Fitting a nanobody to a TfoX family protein

How do you cover a surface that is both charged and oily? The site on this TfoX family protein from Neisseriales is largely helical, with acidic side chains set among aromatic rings. The rings gain from being buried, while the carboxylates pay for any water they lose.

The target: MSRDNGFKEYILNDVLVHLGNIRARAMFSGYGIYWHDAFVALIAEGELYAKANADLKVKYSALGCHPFSYAKSDGKITEMNYMSVDEASLEDPRMIKARFEEALDVALQAPKKPSRKINKKPKLK

The starting nanobody: DVQLQESGGGLVQAGGSLRLSCAASGSIFKFYAMGWWRQAPGKEREFVARIFRNGRIRLADSVKGRFTISIDSAENTLALQMNRLKPEDTAVYYCFAFLRRRYWGQGTQVTVSS

The predicted pose of the binder on its target:
Amino acid sequence: MSRDNGFKEYILNDVLVHLGNIRARAMFSGYGIYWHDAFVALIAEGELYAKANADLKVKYSALGCHPFSYAKSDGKITEMNYMSVDEASLEDPRMIKARFEEALDVALQAPKKPSRKINKKPKLK
Amino acid sequence: DVQLQESGGGLVQAGGSLRLSCAASGSIFKFYAMGWWRQAPGKEREFVARIFRNGRIRLADSVKGRFTISIDSAENTLALQMNRLKPEDTAVYYCFAFLRRRYWGQGTQVTVSS
Repeated sequence: MSRDNGFKEYILNDVLVHLGNIRARAMFSGYGIYWHDAFVALIAEGELYAKANADLKVKYSALGCHPFSYAKSDGKITEMNYMSVDEASLEDPRMIKARFEEALDVALQAPKKPSRKINKKPKLK
Repeated sequence: DVQLQESGGGLVQAGGSLRLSCAASGSIFKFYAMGWWRQAPGKEREFVARIFRNGRIRLADSVKGRFTISIDSAENTLALQMNRLKPEDTAVYYCFAFLRRRYWGQGTQVTVSS
């Protein structure tokens, strides 16, 4: 039947347990994950997604990962710059740390200027 | 506190089978995840298999098609059925369980001879 927060708790307290400065916040469609105060990953529909630039999307698509997408109210599908995390990384502390370091790099190097397709995300206080 | 106890290890010839069991203090169904890791001499621990409470299973590529993970509700145990064993499967096998944090068993030795 329905599951509660099990996957989120497993991700935060087992998969990511060795990473300091991890915080999660509820989002409209799941949970946002912050590392060193940067938004680097999200949990939606029982999956973990990590922030990815264009190069990382190519890399992880080749490994069978898929982008996070959602439907807007007008029916259009919006693809976010987040790629699913492969199973090997979920079970290997060094691989998951490296995956999160890539995501942090993307988050810290991304431009902060507004864009025409700004998605609403929780603001850090 | 959670205590995990493995059993079923031993010496077996290549091509043979073993069934490992992991008993937990309290009900096994409280854990969101349970599974197995192994460590060969001089090597780091490596993932073998995991099962979520909802039945979702992941196996390491090296054991797919040979190993099966399951929960035995009647015995209140996690099981690992290991078939077509190879010398490369020789290791100490550790049970783990997750309930708000990860708990480990003490390990059981599996030795596969040629």

Numbering runs sequentially along each chain, without an antibody scheme. Every structure here is computed, and every gain, loss or tie is an estimate rather than a measurement.

At the outset, the binder's Y32, A33, F52 and F98 gather around the target's Y10, while its R50 and R102 pair with the target's E91 and D14. Each swap changes a binder residue in the best design so far.

1. We begin with R50→F, which is far less likely to bind, by the model. This CDR2 arginine forms a salt bridge with the target's E91. Phenylalanine offers no charge in return, and the candidate has no reliable placement on the target.

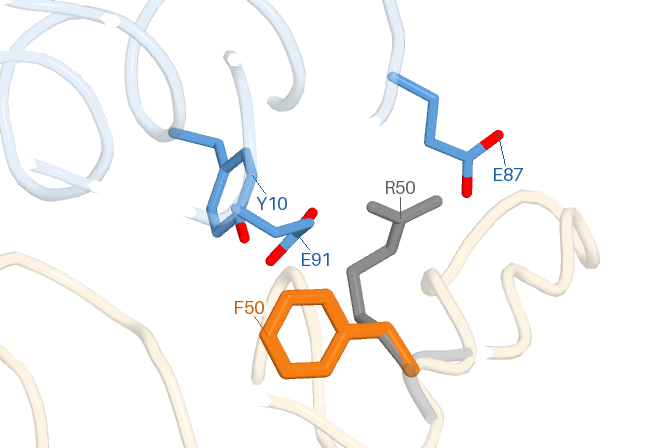
R50→F overlaid on the earlier pose near Y10, E87 and E91, with the old side chain gray, the new one orange and target residues blue. In every panel, a dashed line is a polar contact in that particular model; the description keeps to bonds found in a majority of the models.

2. F52→Y is far inferior by the score. The CDR2 phenylalanine lies against the target's Y10, and with a hydroxyl added, the model cannot settle on a complex. This spot may accommodate a polar tip poorly.

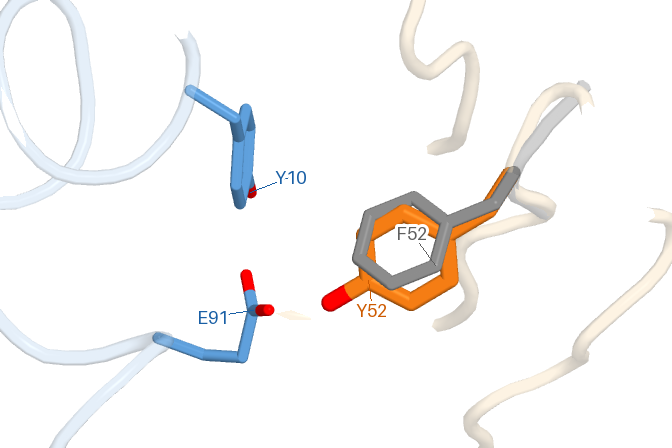
F52→Y overlaid on the earlier pose, beside the target's Y10 and E91.

3. With I57→S, the model finds binding more likely, and we carry the swap forward. Neither side chain at this CDR2 position keeps contact with the target, but the neighboring R58 gains a salt bridge to the target's E91. The benefit is probably indirect, perhaps through how the loop sits.

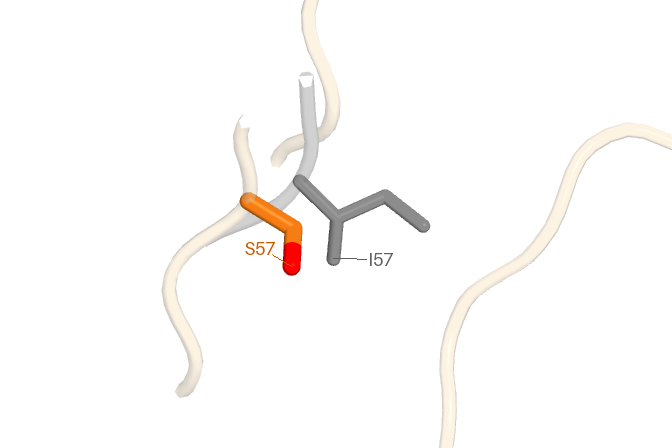
I57→S, with no target residue close enough to draw.

4. Next is F98→S, inferior by the score. In CDR3, the ring spans the target's E9, Y10, N13 and D14. Serine still meets Y10 and hydrogen-bonds to D14, but gives up E9 and N13. Other contacts shift, and R58 loses its bridge to E91. A hydrogen bond seems a poor trade for broad coverage.

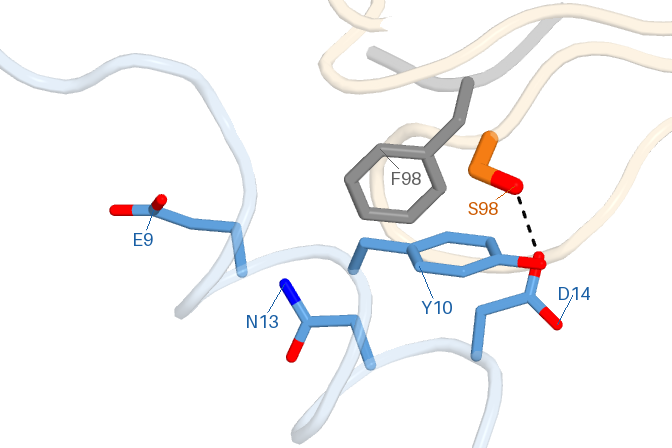
F98→S among the target's E9, Y10, N13 and D14.

5. Y32→M + R100→K + R102→L leaves the binder far less likely to bind, by the model. Before, Y32 in CDR1 covers the target's G6, F7 and Y10, while in CDR3, R100 grazes E9 and N13 and R102 pairs with D14. Afterward, no dependable complex emerges. A ring and a charge go together, so we cannot apportion blame.

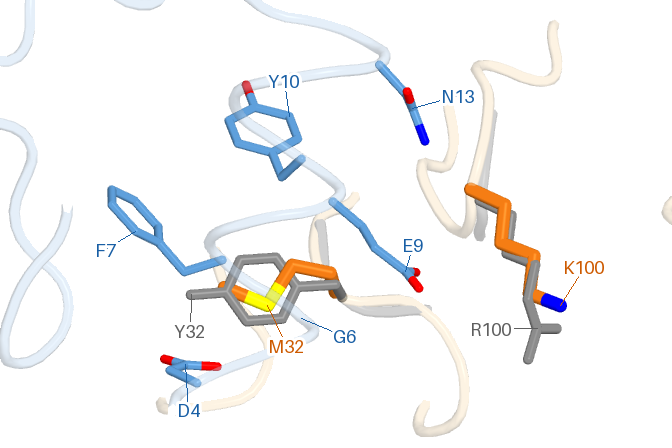
Y32→M and R100→K overlaid on the earlier pose, near the target's G6, F7, E9, Y10 and N13.

6. R50→N falls far behind by the score. The arginine now bridges both E87 and E91 on the target. Asparagine is short and neutral, and the binder's position becomes uncertain, suggesting that polarity alone is insufficient.

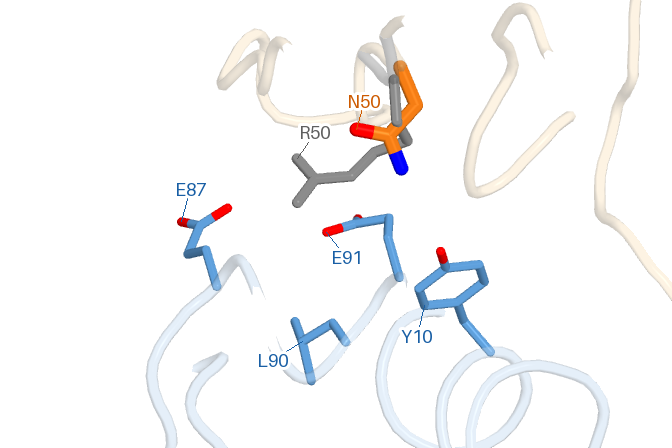
R50→N overlaid on the earlier pose, near the target's E87, L90 and E91.

7. For R102→Y, the model rates binding far less likely. Tyrosine cannot reproduce the salt bridge to the target's D14, and no convincing arrangement is found. This isolated swap suggests that the charge pair matters.

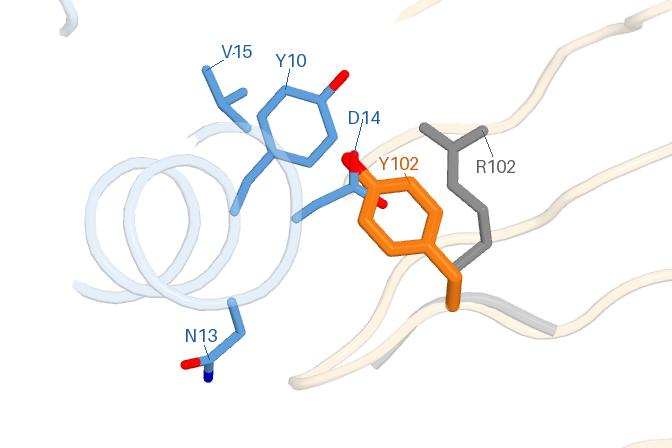
R102→Y overlaid on the earlier pose, near the target's Y10, N13 and D14.

8. R58→Y is superior by the score and joins the best design so far. The CDR2 tyrosine rests on the target's E87 and A88, as arginine does, but drops the bridge to E91. R50, already paired with E91, now packs against it too. A ring may serve better where a neighbor supplies the charge.

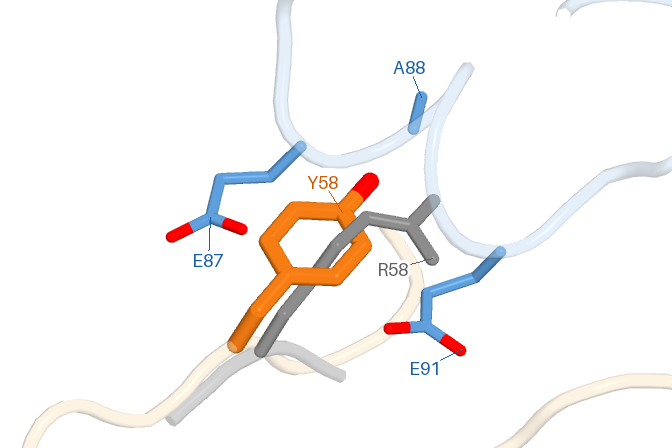
R58→Y beside the target's E87, A88 and E91.

9. F52→Y, now alongside S57 and Y58, is far less likely to bind, by the model. The ring keeps the target's F7 and Y10 and adds a hydrogen bond to E87. R50 gains contacts too, but the binder's Y32 loses F7 and Y10. Accommodating the hydroxyl may cost more packing than the new bond repays.

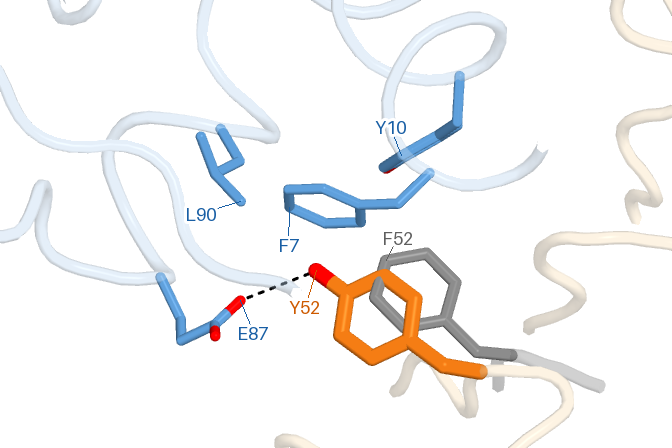
F52→Y among the target's F7, Y10, E87 and L90.

10. By the score, Y32→R + R50→Y + R100→W is far inferior. It removes the ring over the target's G6, F7 and Y10, takes away the partner for E87 and E91, and adds bulk near N13. The complex is left undefined. Losing R50 might suffice, given the earlier single swaps.

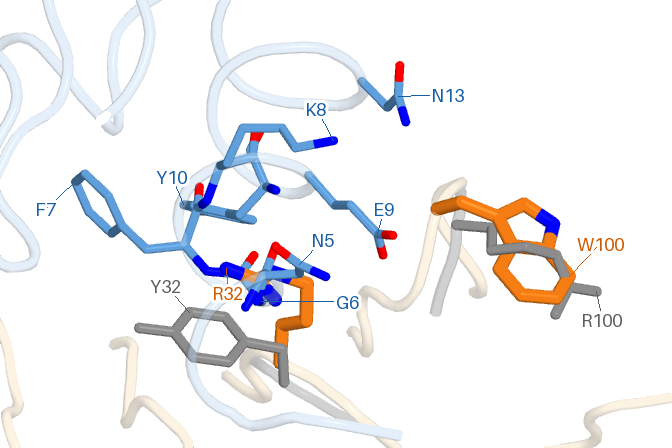
Y32→R and R100→W overlaid on the earlier pose, near the target's G6, F7, Y10 and N13.

11. Y32→N + F52→H + F98→L makes binding far less likely, by the model. All the original rings touch the target's Y10, and their smaller replacements yield no trustworthy placement. Thinning this aromatic cluster is a plausible cause, though no swap is isolated.

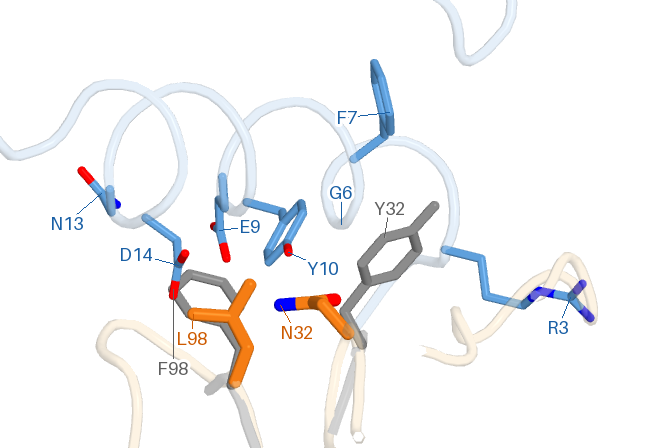
F98→L and Y32→N overlaid on the earlier pose, near the target's F7, Y10, N13 and D14.

12. I28→V comes out about level by the score and is not kept. Neither residue at this CDR1 position has lasting contact with the target, so trimming a carbon presumably changes little.

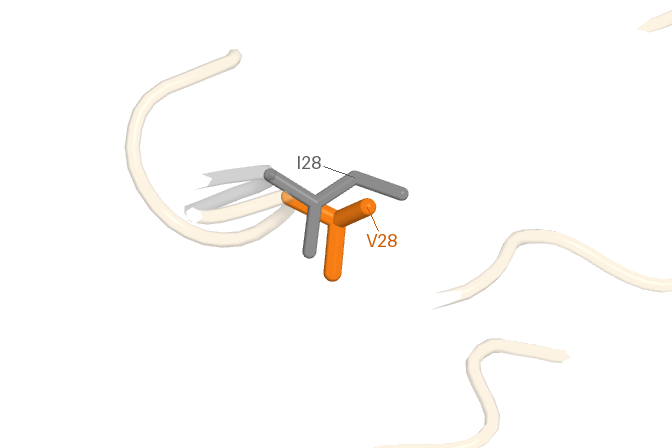
I28→V, with no target residue within drawing range.

13. The candidate F52→L + N54→D + R102→Y is far less likely to bind, by the model, which cannot place it with confidence. It gives up a ring against the target's F7 and Y10, and the bridge to D14; N54 in CDR2 has no regular contact to lose. R102→Y is already costly alone, so we learn little about the others.

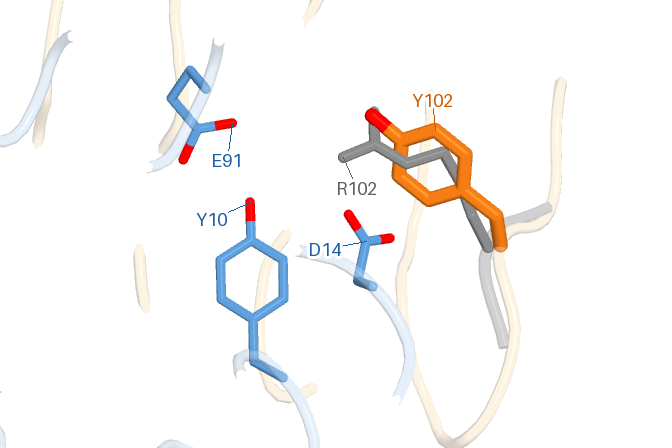
R102→Y overlaid on the earlier pose, with the target's Y10, D14 and E91.

14. R50→K proves far inferior by the score. Lysine keeps a salt bridge to the target's E87 but loses E91, and the binder sits differently. Charge alone seems inadequate: arginine's broad guanidinium group is probably better at engaging both carboxylates.

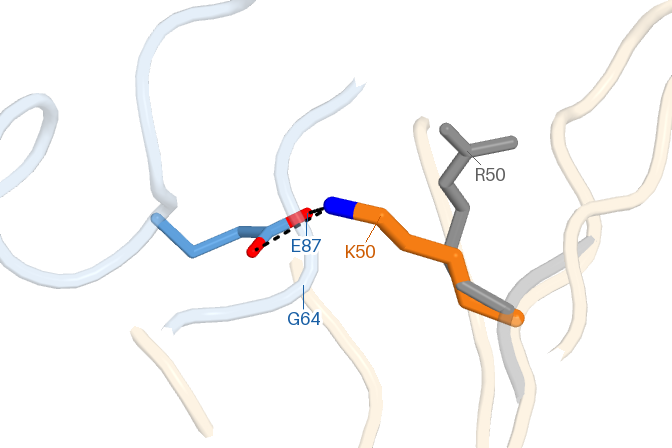
R50→K with the old binder overlaid on the new pose, near the target's G64 and E87.

15. F29→S + Y32→F + R53→N is more likely to bind, by the model, and all are kept. F32 covers the target's G6, F7 and Y10 just as tyrosine does, so the hydroxyl looks dispensable. Positions 29 in CDR1 and 53 in CDR2 make no steady contact before or after. The backbone of R100 gains a hydrogen bond to the target's N13, but we cannot credit any single swap.

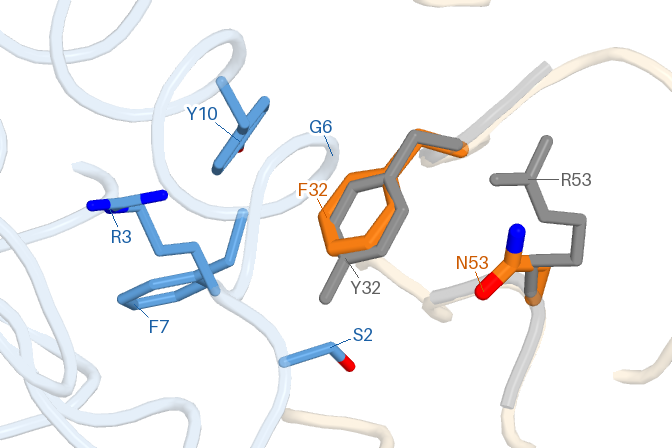
Y32→F and R53→N, with the target's G6, F7 and Y10.

16. With Y58→K, the candidate is far inferior by the score. Lysine touches the target's E87 and A88 just as tyrosine does, so the contacts do not explain the drop. Perhaps a flat group, which tyrosine and the original arginine both have, fits better.

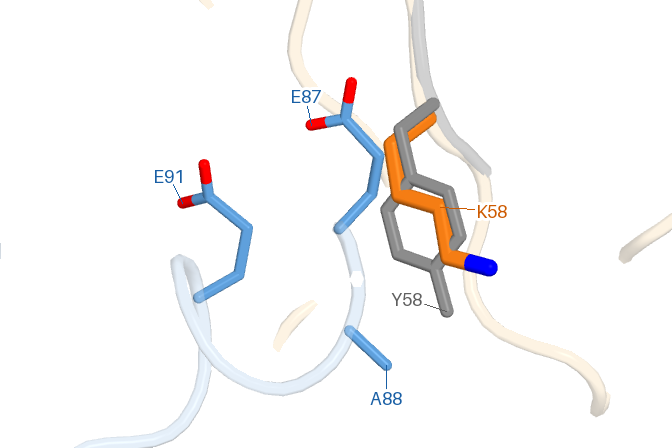
Y58→K beside the target's E87, A88 and E91.

17. The model judges F98→M far less likely to bind. Methionine retains the target's E9, Y10 and D14 but loses N13, a small change for so large a drop. As with serine, the missing piece may be a broad, rigid ring.

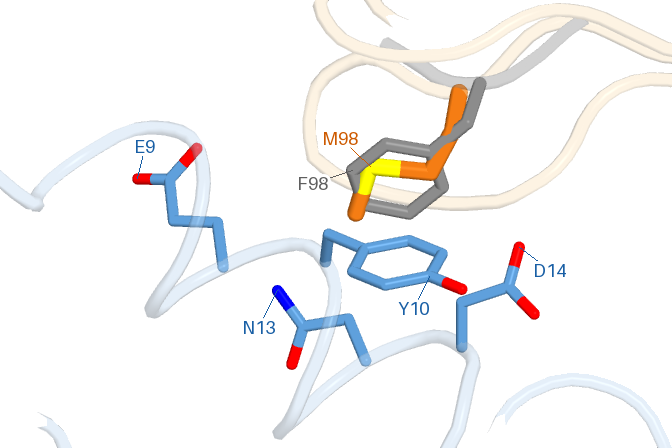
F98→M among the target's E9, Y10, N13 and D14.

18. R56→Y is inferior by the score. The CDR2 arginine hydrogen-bonds to the backbone of the target's G46 and forms a salt bridge with E87. Tyrosine packs against E87 and hydrogen-bonds to it, but lacks the charge and misses G46; R100's bond to N13 also goes. Those losses probably outweigh the added packing.

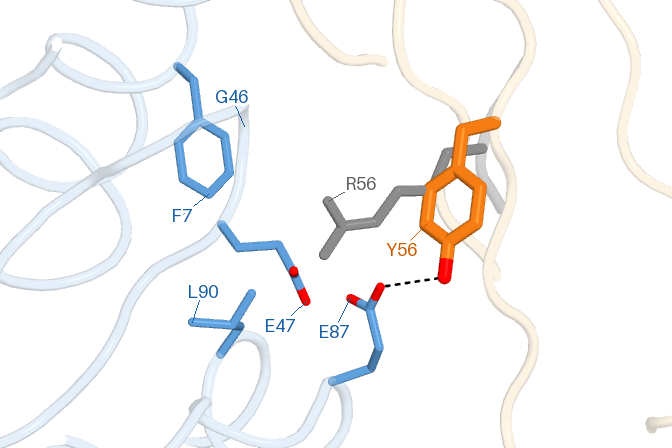
R56→Y near the target's G46, E47 and E87.

The best design overall is candidate 15, carrying F29→S + Y32→F + R53→N + I57→S + R58→Y. By the model, it is far more likely to bind than the starting nanobody, and its interface is predicted with confidence.

Its sequence: DVQLQESGGGLVQAGGSLRLSCAASGSISKFFAMGWWRQAPGKEREFVARIFNNGRSYLADSVKGRFTISIDSAENTLALQMNRLKPEDTAVYYCFAFLRRRYWGQGTQVTVSS

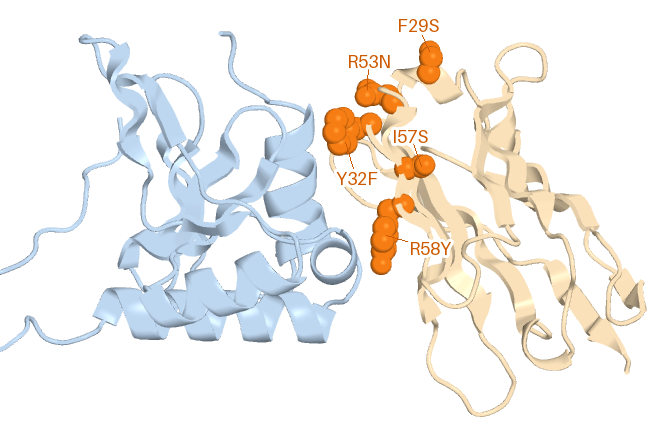
The final complex, with the target pale blue, the binder pale orange and side chains that differ from the start as orange spheres.

So what does this target want? The predictions favor aromatic cover around its F7 and Y10, supplied by the binder's F32, F52 and F98, with A33 alongside. Position 32 accepts tyrosine too, whereas 52 prefers no hydroxyl and 98 prefers its ring to serine or methionine.

For the target's acids, they favor arginines in particular places: R50 for E87 and E91, R56 for E87 and the G46 backbone, and R102 for D14. Position 58 does best with tyrosine lying over the target's E87 and A88, and 57 with serine. The binder's framework F47 against E91 and R100's backbone bond to N13 complete the modelled interface.

The predictions argue against replacing those anchoring arginines, putting lysine at 50 or 58, and trading aromatic packing for an extra hydrogen bond.